# Minibinder replacements against a hemerythrin domain-containing protein

The target was a hemerythrin domain-containing protein from Ignavibacteriota.

Target sequence: MRRHPCLIALSHDHHHGLLLAQLLKKDAPPYKTLPQTTEGKIEYALNAWTHELEKHFINEEEILFPFIKGRDDILDELIVKIISEHRTLENLFVNIENADNKIEHLDKIGLALESHIRLEERELFRKIQEVFSSDELDVLEGKIEPVKPKE

Starting binder sequence: MSKLERELLEAIIQYFGLIAFFFRIKAAIEDVSKFGDPPIMKKAEKDLENIFKHIEEVKEEVKRLKKKVEKSQ

In silico complex, binder last:
């Protein structure tokens, strides 16, 4: 089943987020196109949070979730869980520089971010398209745009 | 262990680490690339191709270091 156009922008954001998640895990190998030092990974993660992920969460919480809320009990439970995960991830990102063990803290972000994105792609987006018709979702066309990857 | 032998070990570790990294990324983006539009699929293919090229580069470095270790014995 193809992603409805209103969700494709969010899936574009998720692609970059999944790559970020793999970079932040503590067993990530040296890979020359991405930061290799802990300091470089911190800078990369904070930049991605500030310029991409924060906006992504806002798009979901302020545009998508209000539109889909109240239609289905399972979907509403997923929304509550996802919002809780947004708060957890936000706290992890803003506390990177305060962390005692930066490597373990980044690893925690990587694991949490990957699990979160998979929950959205595998459970949330699937359920949205099961509950809502394509015509209903067309109302959201143009209201959610992808956050731009940084060059 | 000699300096050269340590360099070889580190290259071998990086080689297998990059292979694991490739498959983790491939698995991680599968849902996005499977249901996405052509630009998402192209971006995912490019990212995987870049990692694969890096795997091949480290593979050649491992071969080079193996020969050096053999000559030093």
């Amino acid at each position: 089943m193809r992603r409805h156009p209103c969700l494709i922008a969010l899936s574009h954001d998720h692609h970059h987020g999944l790559l970020l998640a793999q970079l932040l895990k503590k067993d990530a190998p040296p890979y020359k196109t991405l930061p290799q030092t802990t300091e470089g990974k911190i800078e990369y993660a904070l930049n991605a949070w500030t310029h991409e992920l924060e906006k992504h969460f806002i798009n979901e919480e302020e545009i998508l979730f209000p539109f889909i809320k109240g239609r289905d009990d399972i979907l509403d439970e997923l929304i509550v869980k996802i919002i809780s995960e947004h708060r957890t991830l936000e706290n992890l990102f803003v506390n990177i520089e305060n962390a005692d063990n930066k490597i373990e803290h980044l690893d925690k972000i990587g694991l949490a971010l990957e699990s979160h994105i998979r929950l959205e792609e595998r459970e949330l987006f699937r359920k949205i398209q099961e509950v809502f018709s394509s015509d209903e979702l067309d109302v959201l066309e143009g209201k959610i745009e992808p956050v731009k990857p940084k060059e | 262990m000699s300096k050269l032998e340590r360099e070889l070990l580190e290259a071998i570790i990086q080689y297998f680490g990059l292979i694991a990294f490739f498959f983790r990324i491939k698995a991680a983006i599968e849902d996005v690339s499977k249901f996405g539009d052509p630009p998402i699929m192209k971006k995912a293919e490019k990212d995987l191709e870049n990692i694969f090229k890096h795997i091949e580069e480290v593979k050649e470095e491992v071969k080079r270091l193996k020969k050096k270790v053999e000559k030093s014995q």

All structures and binding effects described here were computed, and only experiments could confirm them.

## G17->I/N50->W

The candidate G17->I/N50->W ranked lower than the starting design, the initial reference. I17 in binder helix 1 packed against target P29, and W50 in helix 2 against target Y31 and K32, where the original residues had made only marginal contact. However, binder Q14 lost its packing and hydrogen bond with target P30, and binder L18 left target Y31. The added bulk may have displaced more useful contacts.

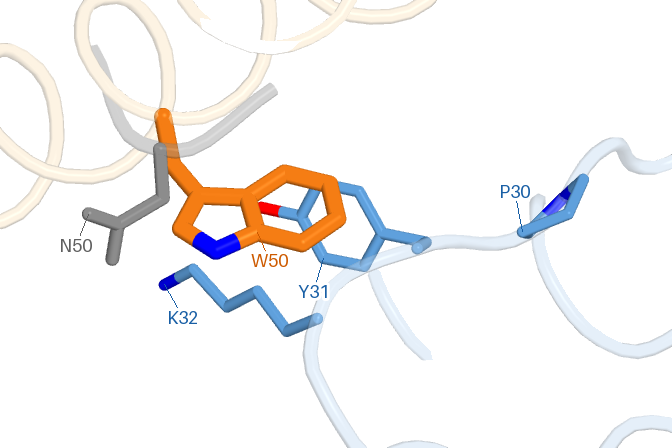
N50->W beside target P30, Y31 and K32, with the old side chain gray, the new one orange and target residues blue. In every panel, a dashed line is a polar contact in that particular model; the text follows the consensus of the predictions, so the two can differ.

## A20->R

Predicted binding was stronger with A20->R, which became the reference. In helix 1, alanine had made no consistent target contact, whereas arginine just reached target D27. Attraction between their opposite charges was a plausible cause, although no salt bridge appeared at this stage.

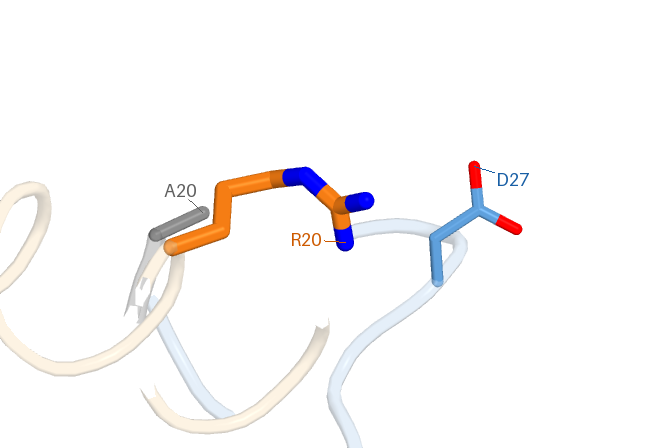
A20->R with target D27.

## F21->L/I40->Q

F21->L/I40->Q was predicted to weaken binding sharply and was discarded. In helix 1, L21 kept the phenylalanine's contacts with target Q22, P29 and Y31 but lost L34. In helix 2, Q40 retained target H12 but lost S11. Binder L18 also stopped packing on target Y31, and hydrogen bonds from binder D37 to target H12 and from the binder I51 backbone to target Y31 disappeared. Reduced hydrophobic packing at either site could have been responsible.

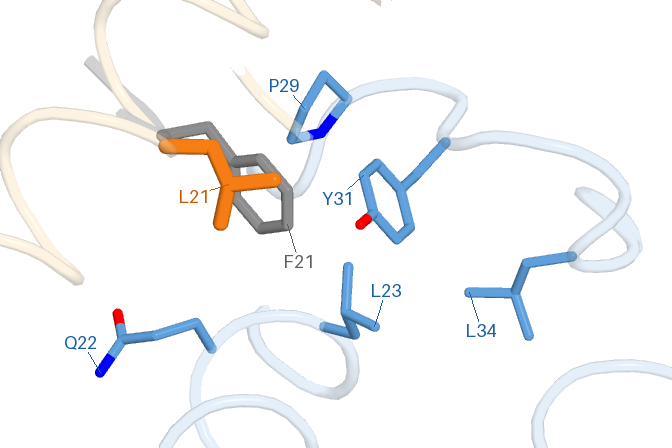
F21->L among target Q22, L23, P29, Y31 and L34.

## Q14->F/V32->K

Q14->F/V32->K, both in helix 1, ranked far lower than the reference. No reliable binding pose emerged. Binder Q14 had hydrogen-bonded to the backbone of target P30, which a phenylalanine side chain cannot do. Binder V32 had packed against target H15 and E121, where a long, charged lysine may have fitted poorly.

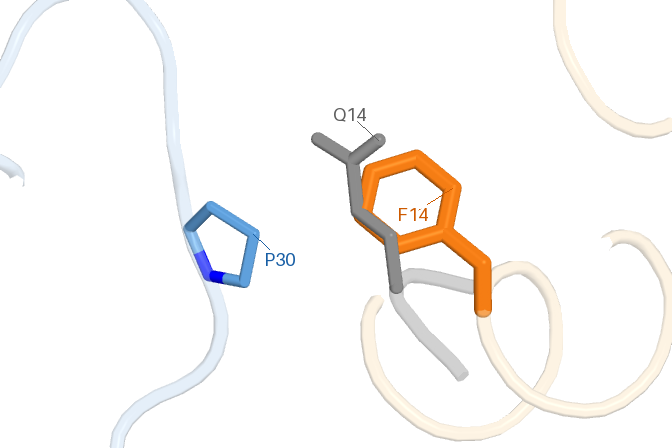
Q14->F with target P30.

## D31->E/I51->A

Predicted binding was much weaker for D31->E/I51->A, so the reference stood. In helix 1, E31 preserved the aspartate's salt bridges to target R118 and R122 and added packing on target L18 and R118. In helix 2, A51 still packed on target Y31 and kept its backbone hydrogen bond to it. Binder R24 gained a salt bridge to target D27, while binder F35 lost its backbone hydrogen bond to target R3. These changes did not readily explain so large a decline.

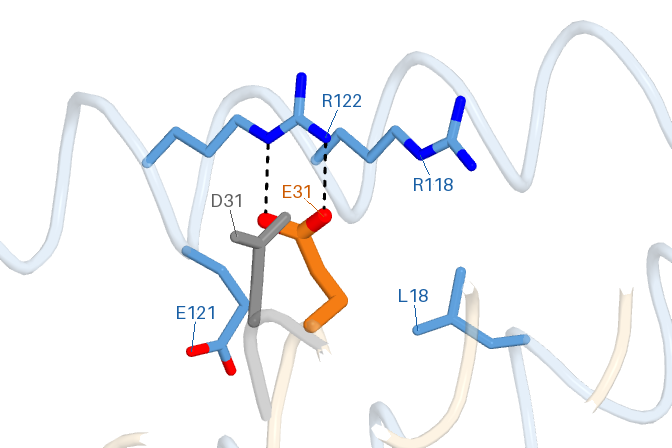
D31->E near target L18, R118, E121 and R122.

## L18->I

The single replacement L18->I in helix 1 was predicted to diminish binding and was not kept. Leucine had packed on target P29 and Y31, but isoleucine reached only P29. Binder F21 also lost target Y31, and binder Q14 lost its hydrogen bond to target P30. Since the two side chains are isomers, the result suggested that shape mattered here, with leucine's more distant branch point better suited to reaching the tyrosine.

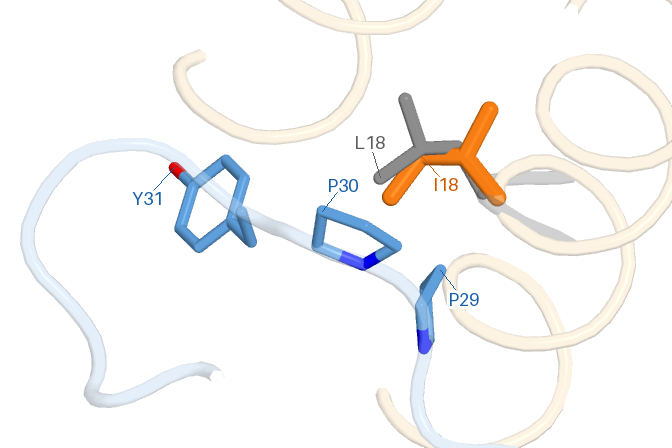
L18->I beside target P29, P30 and Y31.

## G17->Y/F21->M

G17->Y/F21->M ranked far below the reference. The helix 1 pair could not be confidently placed on the target. Binder G17 had only grazed target P29, so tyrosine may have lacked room, while methionine removed the ring that had packed on target Q22, P29, Y31 and L34. The two effects could not be separated.

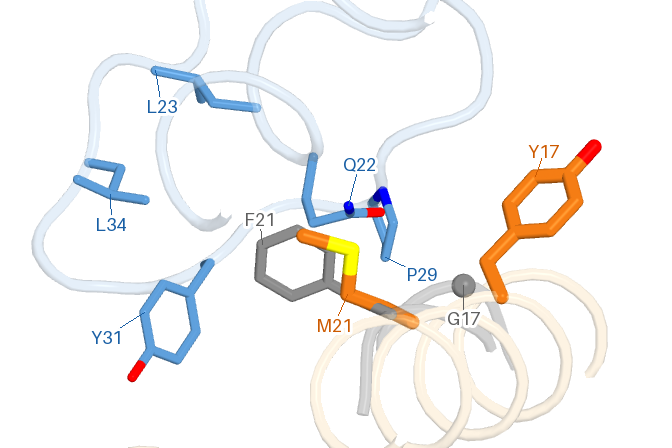
F21->M and G17->Y with target Q22, L23, P29, Y31 and L34.

## R24->W/A44->Q

With R24->W/A44->Q, predicted binding was far weaker, and the reference was retained. W24 in helix 1 packed on target K25 and D27, and Q44 in helix 2 on target H15, where the old residues had made little contact. Meanwhile, binder V32 lost target H15 and binder D37 lost its hydrogen bond to target H12. The new packing may have come at the expense of the fit along this target helix.

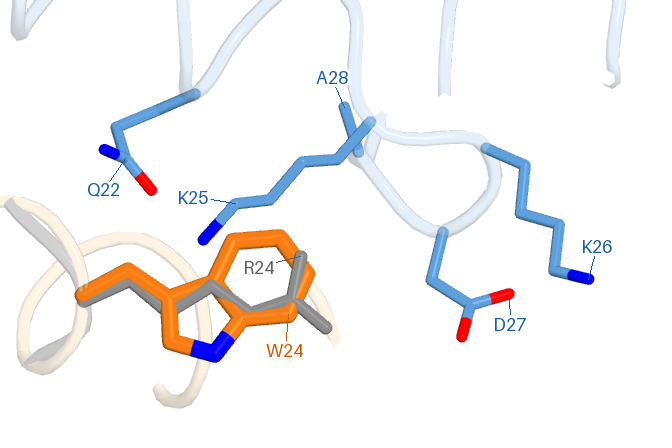
R24->W near target Q22, K25, K26, D27 and A28.

## R24->M/A28->L

R24->M/A28->L, in helix 1, was predicted to weaken binding severely and was dropped. Its placement on the target was uncertain. Binder A28 had sat against target L18, possibly leaving too little space for leucine. Methionine also removed the positive charge of binder R24, although that arginine had only brushed target Q22, K25 and K26.

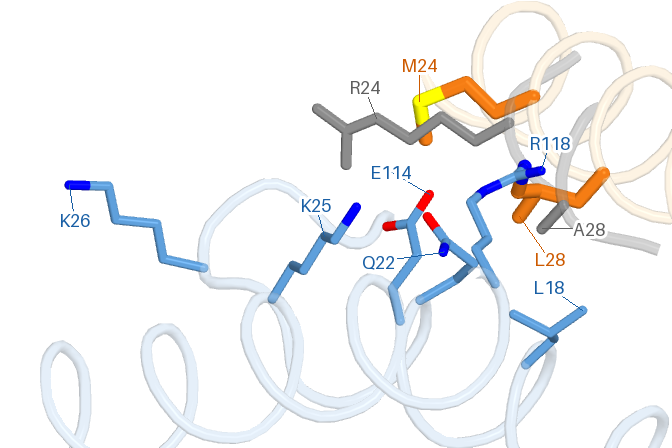
A28->L and R24->M with target L18, Q22, K25, K26, E114 and R118.

## I29->F/F35->S

I29->F/F35->S was predicted to boost binding, and both helix 1 replacements entered the reference. Binder I29 had packed only on target H15, whereas F29 also covered target L18 and L19, a surface well suited to a hydrophobic ring. S35 gave up target M1 but kept the packing and backbone hydrogen bond with target R3, which evidently did not require an aromatic side chain. Binder R20 and R24 formed salt bridges with target D27, while binder D31 lost its bridge to target R118. The broader packing may have helped, but neither replacement was tested alone.

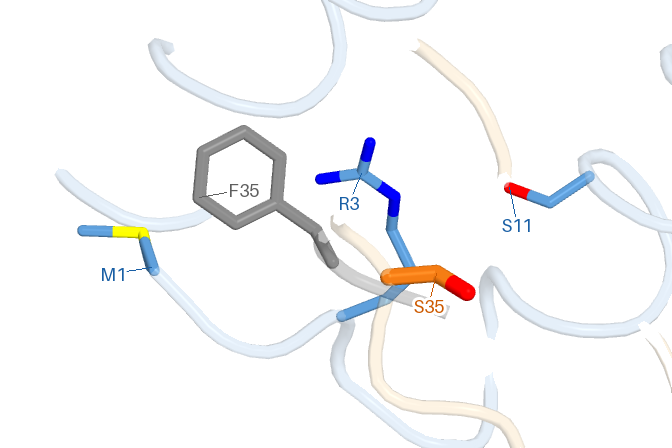
F35->S beside target M1, R3 and S11.

## P39->E/D47->E

The helix 2 candidate P39->E/D47->E ranked higher and became the next reference. Binder P39 had lightly touched target H12, whereas E39 lay against the oppositely charged target K150. Binder D47 had hydrogen-bonded to target H15; the longer E47 instead bonded to target Y31 and packed on L19. New hydrogen bonds also joined binder K43 to target H12 and the binder A44 backbone to target H15, although binder F29 lost target L19. Together, the changes may have seated helix 2 more favorably.

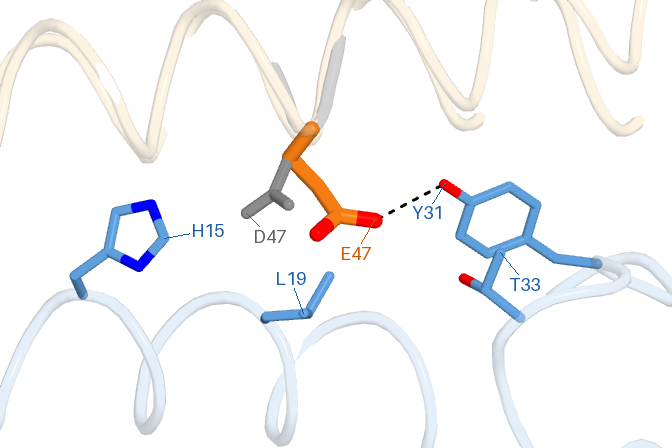
D47->E among target H15, L19, Y31 and T33.

## I25->T/H54->N

I25->T/H54->N was predicted to strengthen binding and was carried forward. T25 in helix 1 packed on target Q22, as isoleucine had. N54 in helix 2 preserved the histidine's packing on target Y31 and K32 and its hydrogen bond to the K32 backbone. Binder F29 regained target L19, but the backbone hydrogen bonds of binder A44 and I51 were lost, and binder R24 approached the like-charged target K25. The contacts offered no clear explanation for the gain.

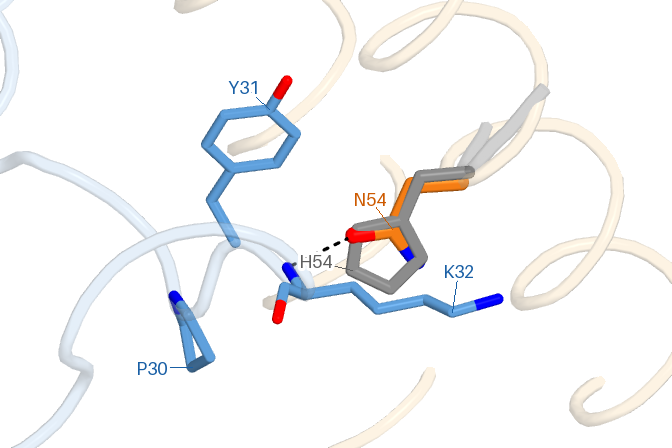
H54->N beside target P30, Y31 and K32.

## A28->H/D31->W

A28->H/D31->W ranked much lower, leaving the reference unchanged. No dependable pose was obtained for this helix 1 pair. Binder D31 had been forming salt bridges with target R118 and R122, which neutral tryptophan could not maintain. Histidine, like leucine before it, may also have been too large for the space binder A28 occupied against target L18.

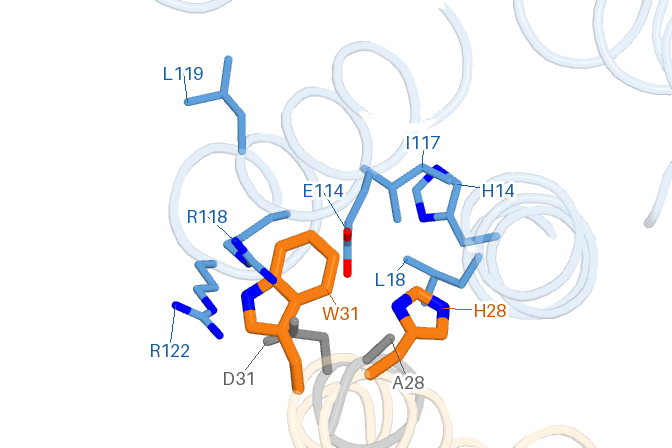
D31->W and A28->H laid onto the earlier design's pose, with target H14, L18, E114, R118 and R122.

## L18->A/D37->A

L18->A/D37->A was predicted to diminish binding and was set aside. In helix 1, A18 kept target P29 but lost Y31, and binder Q14 again lost its hydrogen bond to target P30. In the binder's loop, A37 still packed on target I8 but lacked the aspartate's hydrogen bond to target H12. Binder R24 traded its salt bridge with target D27 for hydrogen bonds to the target backbone. Either shortened side chain could have contributed.

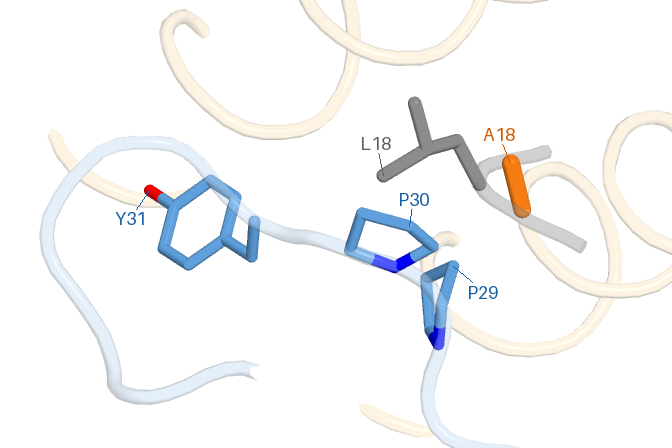
L18->A beside target P29, P30 and Y31.

## N54->R/E57->W

Predicted binding was weaker after N54->R/E57->W in helix 2, and neither replacement was kept. R54 only grazed target Y31, losing the asparagine's packing and hydrogen bond with target K32. W57 made no consistent contact, whereas glutamate had formed a salt bridge with K32. Contacts of binder Q14, L18 and R24 with the same target loop were also lost. Removing an acid and adding a base near a lysine probably loosened this region.

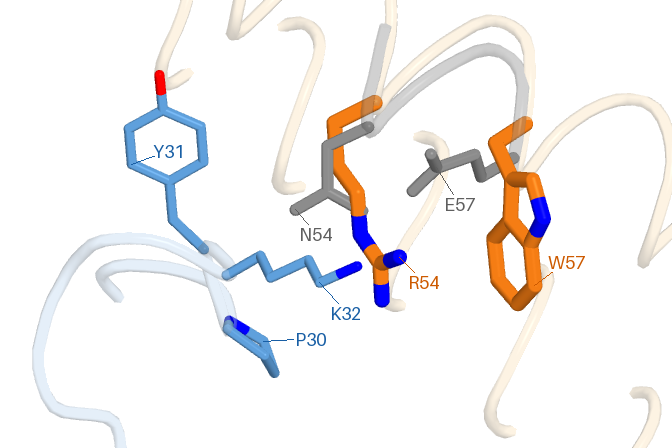
N54->R and E57->W with target P30, Y31 and K32.

## L18->M/R24->L

The helix 1 candidate L18->M/R24->L ranked lower than the reference. Like isoleucine and alanine, M18 touched target P29 but not Y31, and the hydrogen bond from binder Q14 to target P30 vanished. L24 only skimmed target Q22, removing both the arginine's unfavorable proximity to target K25 and its salt bridge with D27. Any relief from repulsion apparently did not offset the losses.

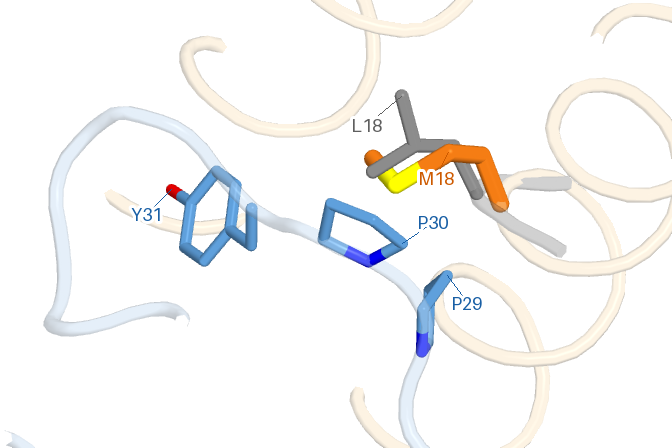
L18->M beside target P29, P30 and Y31.

## T25->S/E47->R

T25->S/E47->R was predicted to weaken binding greatly and was rejected. S25 in helix 1 lost the threonine's packing on target Q22. R47 in helix 2 lost the glutamate's packing on target L19 and Y31 and its hydrogen bond to Y31. Neither new residue made consistent target contact, and binder Q14, R24 and K43 also lost interactions. The missing methyl group, the reversed charge or both may have disturbed the binder's overall placement.

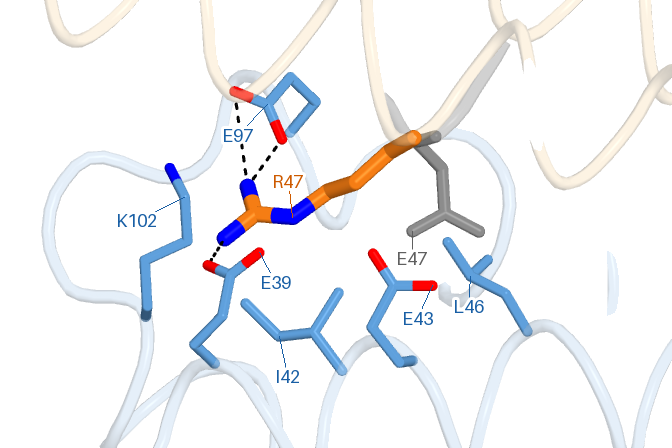
E47->R with the old binder laid onto the new pose, showing target E39, I42, E43, L46, E97 and K102.

## Final design and target preferences

The best design combined A20->R/I25->T/I29->F/F35->S/P39->E/D47->E/H54->N. It ranked far higher than the starting design, and its interface was predicted with confidence.

Final binder sequence: MSKLERELLEAIIQYFGLIRFFFRTKAAFEDVSKSGDPEIMKKAEKELENIFKNIEEVKEEVKRLKKKVEKSQ

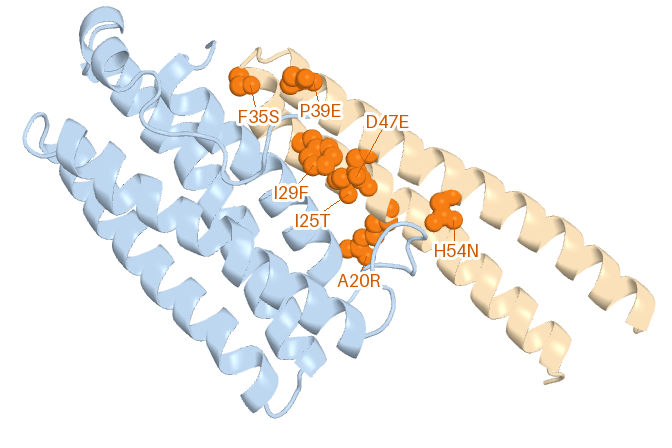
The final complex, with the target pale blue, the binder pale orange and side chains that differ from the start shown as orange spheres.

At the target loop from D27 to K32, the predictions favored closely fitted hydrophobic residues flanked by polar partners. Binder L18 and F21 covered target P29 and Y31, and binder I51 also packed on Y31. Binder Q14 and N54 hydrogen-bonded to the loop's backbone, and binder E47 to Y31. Complementary charges completed the site, with binder R20 and R24 at target D27 and binder E57 at target K32.

Along the target helices, the favored design placed an aromatic ring at binder position 29 against target H15, L18 and L19, compact residues at binder 25, 28 and 32, and aspartate at binder 31 against target R118 and R122. Binder I40 packed on target S11 and H12, while binder D37 and K43 hydrogen-bonded to H12. Serine sufficed at binder 35 for the backbone bond to target R3.

The predictions argued against replacing binder L18 or F21, enlarging binder G17 or A28, removing the charge at binder 24, 31 or 57, and placing arginine at binder 47 or 54. Only A20->R and L18->I were tested alone, so the other preferences remained inferences from paired replacements. Overall, they favored preserving existing hydrogen bonds and packing over adding bulk simply to gain contacts.